Side-chain changes in a minibinder against a Xanthomonadales GFA family protein

The site on this GFA family protein from Xanthomonadales mixes nonpolar and charged chemistry. Valines and leucines on its strands, and alanines and prolines in its loops, lie among lysine, arginine and aspartate. A binder must cover the nonpolar surface without stripping water from charges it cannot pair. All structures and binding effects described here were estimated by computation and would need to be confirmed by experiment.

Target sequence: MAAPRLQDAGLEAARLEGACHCGAVRVSIPAAAVGVVICHCGDCRRLHGNGFAMLVADRDAVAWSGDADRVRHRTSPGVQRSFCPHCGSRLAKEPDDAPKLLLSAGLFDDARDRGAIRHLHVESAPTWDAVPPASPAA

Starting 82-residue binder: SYKSLSEAEKREARKEYMKRLIARGDRLAADPDSDELKEEYLAIIKEMAPVFGLRADEETDQEALDNPEEYDNYAFAYIYNQ

Predicted complex (target, then binder):
Amino acid sequence: MAAPRLQDAGLEAARLEGACHCGAVRVSIPAAAVGVVICHCGDCRRLHGNGFAMLVADRDAVAWSGDADRVRHRTSPGVQRSFCPHCGSRLAKEPDDAPKLLLSAGLFDDARDRGAIRHLHVESAPTWDAVPPASPAA
Amino acid sequence: SYKSLSEAEKREARKEYMKRLIARGDRLAADPDSDELKEEYLAIIKEMAPVFGLRADEETDQEALDNPEEYDNYAFAYIYNQ
Repeated sequence: MAAPRLQDAGLEAARLEGACHCGAVRVSIPAAAVGVVICHCGDCRRLHGNGFAMLVADRDAVAWSGDADRVRHRTSPGVQRSFCPHCGSRLAKEPDDAPKLLLSAGLFDDARDRGAIRHLHVESAPTWDAVPPASPAA
Repeated sequence: SYKSLSEAEKREARKEYMKRLIARGDRLAADPDSDELKEEYLAIIKEMAPVFGLRADEETDQEALDNPEEYDNYAFAYIYNQ
């Protein structure tokens, strides 16, 4: 079982802090050296308006807080997607029984400058949601 | 083949491969100079790549060895957004 690790001897791992638009739902994840992954499939576009920009975190390392439970909607067998019930902000894709979650990168101000971007399902991307040239295919 | 599996079988395959990949990636990250752990990690990737259509070549292999945690996260996102 994977667990969060200390990055230096005796130090706590760095974390990213995120929140929905209204602030009622907050989330903390380990500050991974992972670039944002963007999925352009039709489901993601319908749910998010554009590609779904994701940060990946170990399920047991994600800390949710705030005074409201996130609402989960089952979008397909084995997958729920969550959102804030107060403001509608999309929060995460949560595959059942999976070791990781896929958090909306937009929740995290400090993720704005994250590293490399990988793109999935670029063949489905609409022209208004430009995909940079030479993006790696998965 | 993976595509002909039932949904339950697909979920189990994704879970099992990710469990193996994460476990080896964690060990490699803790001992990054071990040639044995590098080989074991890449062997898992070589096995999973044709199953899920994941690219696996010298460039992606080097990326995975340079940062196993980042690669595990990418592989997870790829596999679970098929």

The starting design made most of its contacts through helix 4, with support from binder K15 and I22 on helix 1 and E63 on helix 3. A script chose the changes, all in the binder. Each candidate was built from and compared with the current lead, initially the starting design.

(1) N73T+F76D+Y80W was predicted to be very harmful. No reliable binding arrangement emerged for this helix 4 candidate. In the lead, N73 hydrogen-bonded to target K100, F76 lay against target V56, A98, P99, K100 and L102, and Y80 covered target P95 and A98. Placing a carboxylate in the largely nonpolar surroundings of F76 was a plausible cause.

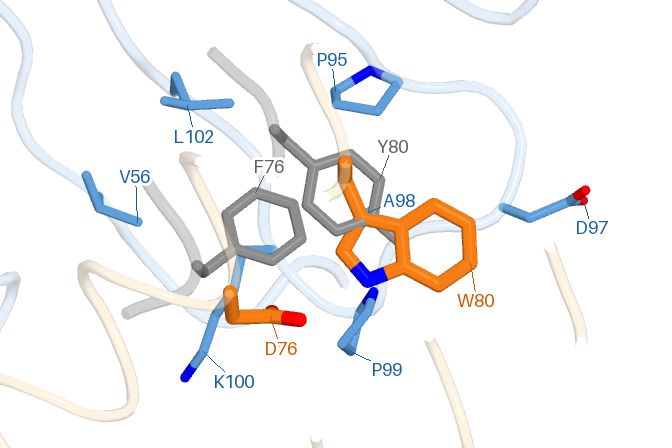
F76D and Y80W near target V56, P95, P99 and L102, with old side chains gray, new ones orange and target residues blue. In every panel, a dashed line is a polar contact in that particular model; the text follows the consensus of the predictions, so the two can differ.

(2) E69D+N73Y+Y74L, also on helix 4, was predicted to be harmful. Y73 traded the hydrogen bond to target K100 for one to target D58, while L74 added target V34 and I117 to the existing R118 contact. D69 lost a faint touch on target A32 and V34. The extra contacts may not have compensated for the lost K100 bond and the aromatic ring at 74.

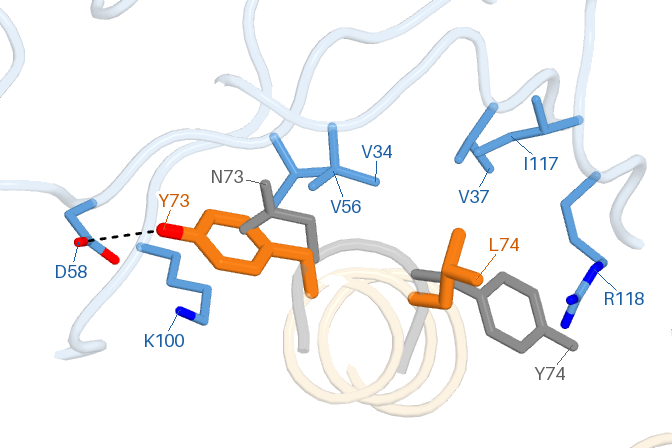
N73Y and Y74L with target V34, V56, D58, K100, I117 and R118.

(3) For I22A+R55K+Y74G, the predicted effect was severely harmful, and the binder could not be placed reliably. I22 had rested on target P99 and K100 and Y74 on target R118, whereas loop residue R55 only grazed target A138. Truncating 22 and 74 removed contact surface, and glycine may also have loosened helix 4.

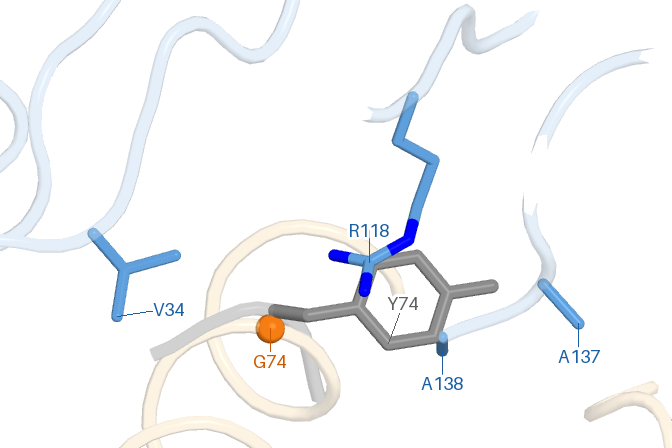
Y74G with target V34, R118 and A138.

(4) E7D+E70L+Y74F was predicted to be helpful and became the current lead. F74 kept target R118 and added G35, V37 and A116, suggesting that the ring suited this nonpolar patch better without its hydroxyl. L70 met target A33, where E70 had met V34, and helix 1 position 7 stayed off the interface. Binder E69 and N73 also engaged target A33, the latter by a hydrogen bond to its backbone, while binder N81 left target C39 and M54. No change could be credited alone.

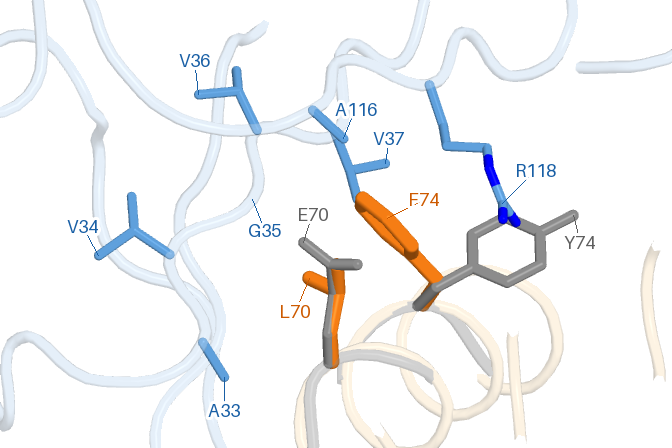
Y74F and E70L with target A33, G35, V37, A116 and R118.

(5) N67R+L70M+F76V proved very harmful in the prediction, leaving the complex poorly defined. Loop residue N67 had only brushed target A33, the partner of L70. Valine kept position 76 nonpolar, but it was probably too short to span target V56, P99 and L102, and its branched side chain is less suited to a helix.

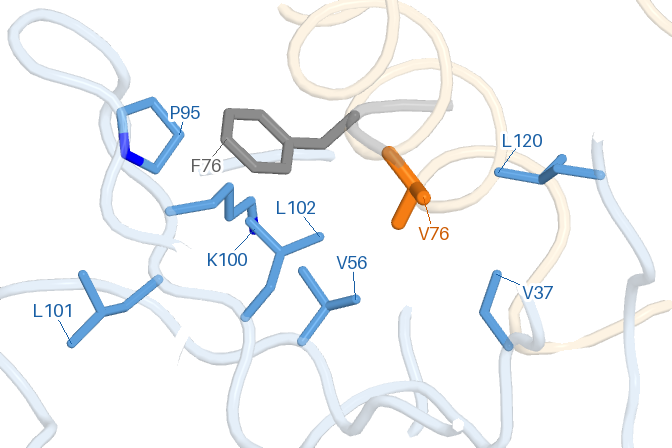
F76V with target V56, P95, K100 and L102.

(6) R55L+F74I+F76L was predicted to be strongly harmful, with no dependable model of the complex. R55 had made no lasting contact, so suspicion fell on the loss of the rings at 74, beside target V37 and R118, and at 76, beside target P99 and L102. Aliphatic side chains preserved hydrophobicity but lacked the broad, flat faces.

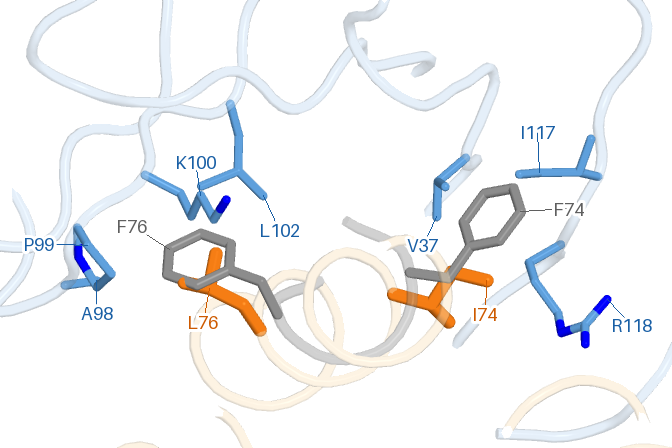
F76L and F74I with target V37, P99, K100, L102 and R118.

(7) The combination E63I+L70F+F76L was predicted to be very harmful. Its placement on the target was uncertain. Isoleucine could not reproduce the salt bridge from E63 to target R118, phenylalanine added bulk where L70 had met target A33, and position 76 again lost its ring. Any of these could have contributed.

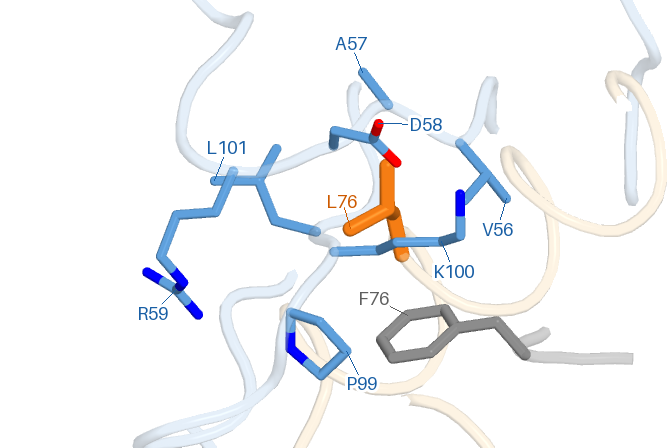
F76L, overlaid on the earlier design's pose, with target V56, P99 and K100.

(8) With M18F+R55K+E69A, the computed effect was harmful. On helix 1, F18 grazed target P99 much as M18 had grazed P99 and K100, and K55 stayed clear of the target. A69 removed a negative charge near target D58 but weakened the contact with target A33. These small differences did not clearly explain the result.

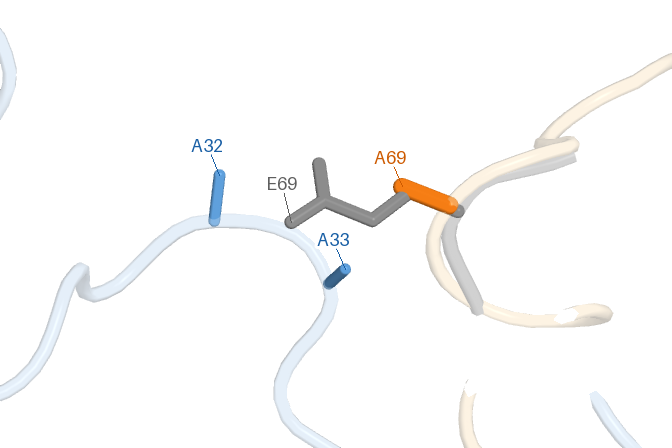
E69A with target A32 and A33.

(9) N67W+F76Y+Y78E was predicted to be severely harmful and yielded no credible complex. N67 and Y78 had touched target A33 and L120 only lightly. Tyrosine retained a ring at 76, but its hydroxyl may have lacked room or a partner there, and glutamate at helix 4 position 78 would have brought charge toward a leucine.

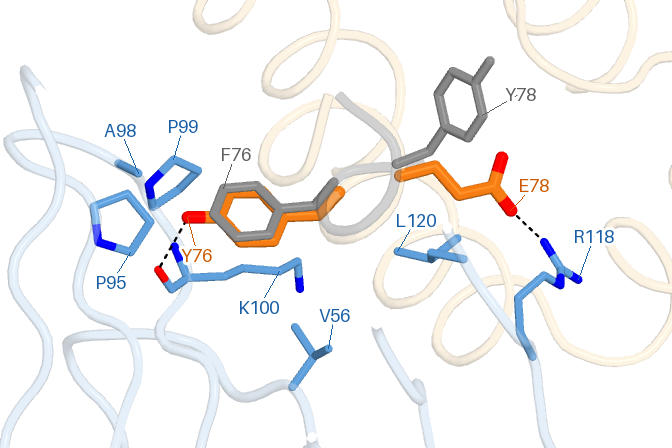
F76Y and Y78E with target V56, P99, K100, R118 and L120.

(10) E59H+E69D+Y78W was also predicted to be very harmful, and the binding arrangement was unresolved. In the lead, E59 on helix 3 made no persistent contact, E69 lay against target A33, and Y78 brushed target L120. Such peripheral contacts offered little explanation for so large an effect.

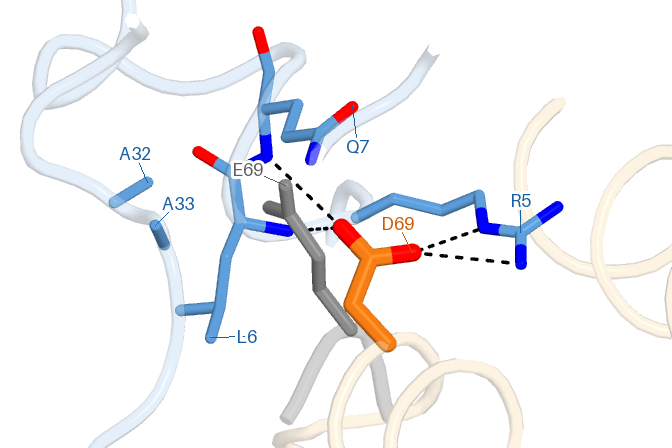
E69D with target A32 and A33.

(11) A13V+D26K+N81S was predicted to be helpful and was carried forward as the current lead. On helix 1, V13 remained away from the target, but K26 formed a salt bridge with target D58, which D26 had not engaged. At the end of helix 4, S81 kept the backbone hydrogen bond to target H121 while giving up the K93 hydrogen bond and L120 contact. Binder Y78 gained target A138, binder E69 largely left target A33, and binder E12 approached the similarly charged target D97. The new charge pair was a plausible, though not isolated, source of the gain.

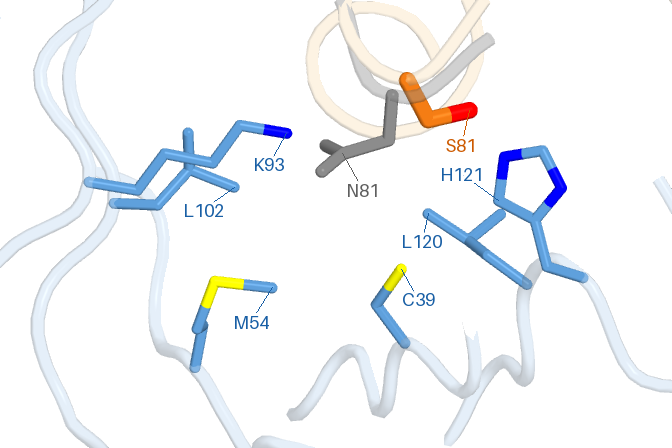
N81S with target K93, L120 and H121.

(12) E69D+N73D+F74Q came out as very harmful in the prediction. D73 formed a salt bridge with target K100 but lost the hydrogen bonds from N73 to the backbone of target A33 and V56, as expected of a carboxylate that cannot donate them. Q74 touched target I117 and R118 but abandoned G35, V37 and A116. D69 made no lasting contact, and binder E63 lost its pairing with target R118.

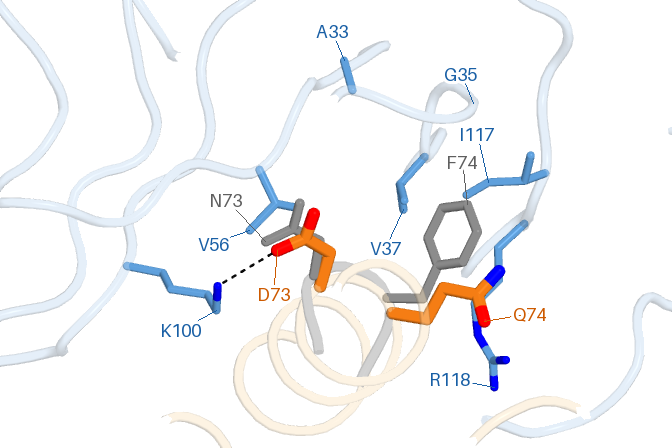
F74Q and N73D with target A33, G35, V37, V56, K100 and R118.

(13) I22K+L70N+Y78F was predicted to be strongly harmful. K22 left target P99 and K100, possibly repelled by the latter. N70 moved from target A33 to V34, and F78 kept target L120 but exchanged A138 for R118. The binder settled differently, bringing its L54 to target H121 and its R55 and D61 to target R118, while its K15 lost the salt bridge to target D97.

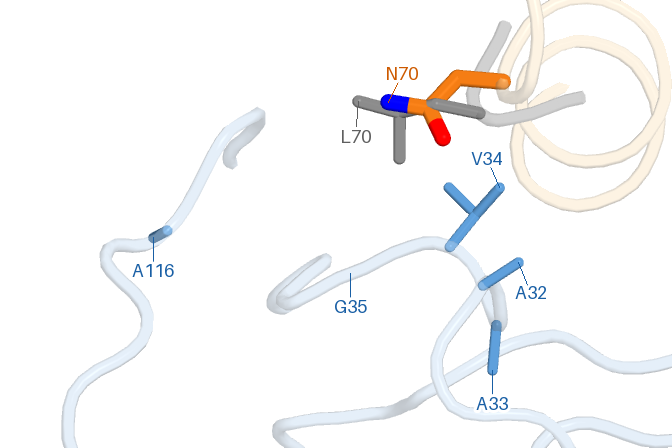
L70N with target A33, V34 and G35.

(14) Introducing tryptophans through F76W+Y78W+Y80W was predicted to be harmful. W76 retained target V56, K100 and L102 and gained P95, but lost A98 and P99. W78 lost target A138, W80 lost target A98, and binder K15 lay less closely against target D97. The larger rings apparently fitted the target's loops less well.

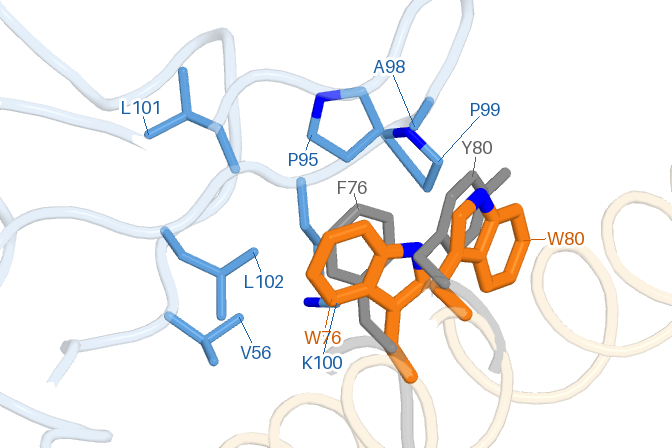
F76W and Y80W with target V56, P95, A98, P99 and L102.

(15) For N73M+F74I+S81H, the prediction was a very harmful effect. M73 still touched target A33 and V56 but lost its hydrogen bonds to them and to K100. I74 slid from target G35, V37 and A116 toward I117 and A138. H81 reached target C39, M54, K93, L102 and L120, yet this added coverage evidently did not offset the losses.

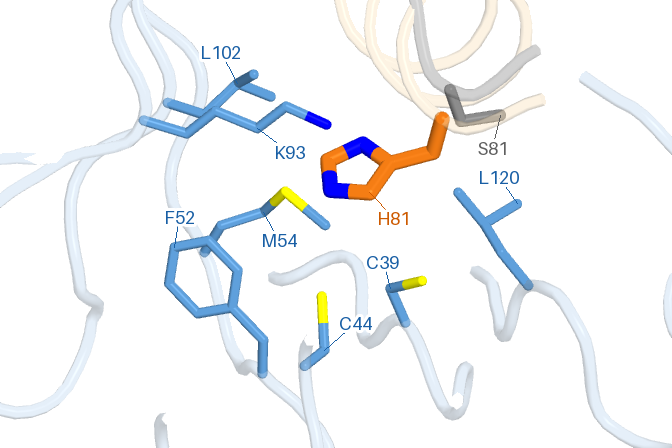
S81H with target C39, M54, K93, L102 and L120.

(16) E69D+L70E+N73D was predicted to be harmful. D73 again paired with target K100 at the expense of the bonds to the target backbone, and E70 left target A33 for V34 and I117. The binder repositioned, and its unchanged F74 lost target G35, V37 and A116. The penalty was smaller than for candidate 12, which shared both aspartates, hinting that F74Q was costlier than L70E.

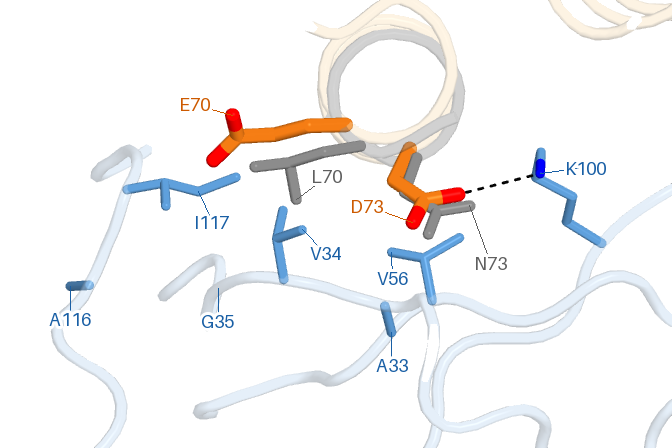
N73D and L70E with target A33, V34, V56, K100 and I117.

(17) The changes I22L+N73D+S81M were predicted to be harmful. L22 preserved the contacts with target P99 and K100, and M81 spread over target C39, M54, K93, L102 and L120. D73 was the likeliest liability: despite its salt bridge to target K100, it lost the bonds to the target backbone and sat near the negative charge of target D58.

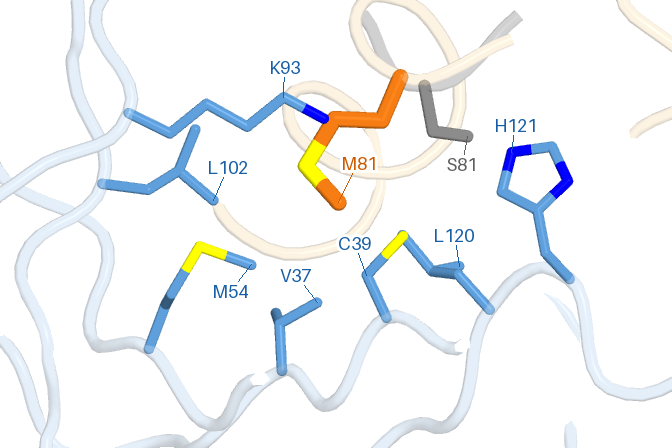
S81M with target C39, M54, K93, L102 and L120.

(18) N73L+A77M+S81Q was predicted to be severely harmful. L73 replaced hydrogen bonds with nonpolar contacts to target V34, V37 and V56. On helix 4, A77 had sat against target V37, whereas the longer M77 reached L102 and L120 and may have pushed the helix aside. The binder moved, Q81 only brushed target H121, and the salt bridges to target D97 and R118 disappeared.

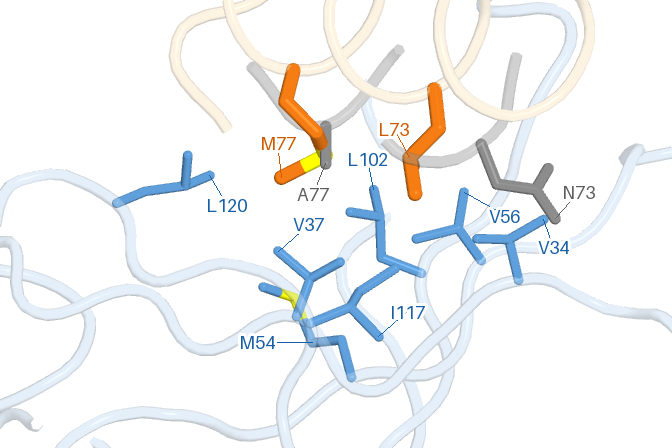
N73L and A77M with target V34, V37, V56, L102 and L120.

Candidate 11 was the best design overall, carrying E7D+A13V+D26K+E70L+Y74F+N81S. Its predicted binding was far better than that of the start, and its interface was modelled with confidence.

Final binder sequence: SYKSLSDAEKREVRKEYMKRLIARGKRLAADPDSDELKEEYLAIIKEMAPVFGLRADEETDQEALDNPELYDNFAFAYIYSQ

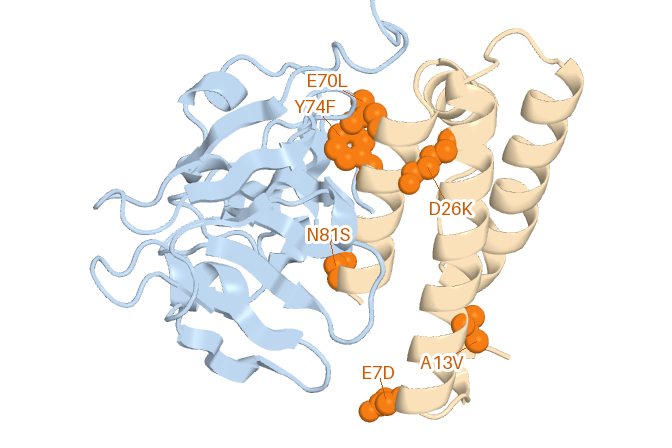
The final complex, with the target pale blue, the binder pale orange and side chains that differ from the start as orange spheres.

Because changes came in groups, the preferences at individual positions remained inferences. The predictions favored a helix 4 carrying F76 against target V56, P99, K100 and L102, F74 against target G35, V37, A116 and R118, and N73 hydrogen-bonding to target K100 and the backbone of A33 and V56. Around these, they favored small side chains at binder 77 and 81, tyrosines at 78 and 80, and nonpolar L70 and I22 facing target A33 and P99, respectively. At the rim, binder K15, K26 and E63 complemented target D97, D58 and R118. The predictions argued against replacing either phenylalanine, exchanging the amide at 73 for a charged or nonpolar group, putting a positive charge at 22, or enlarging side chains merely to add contacts.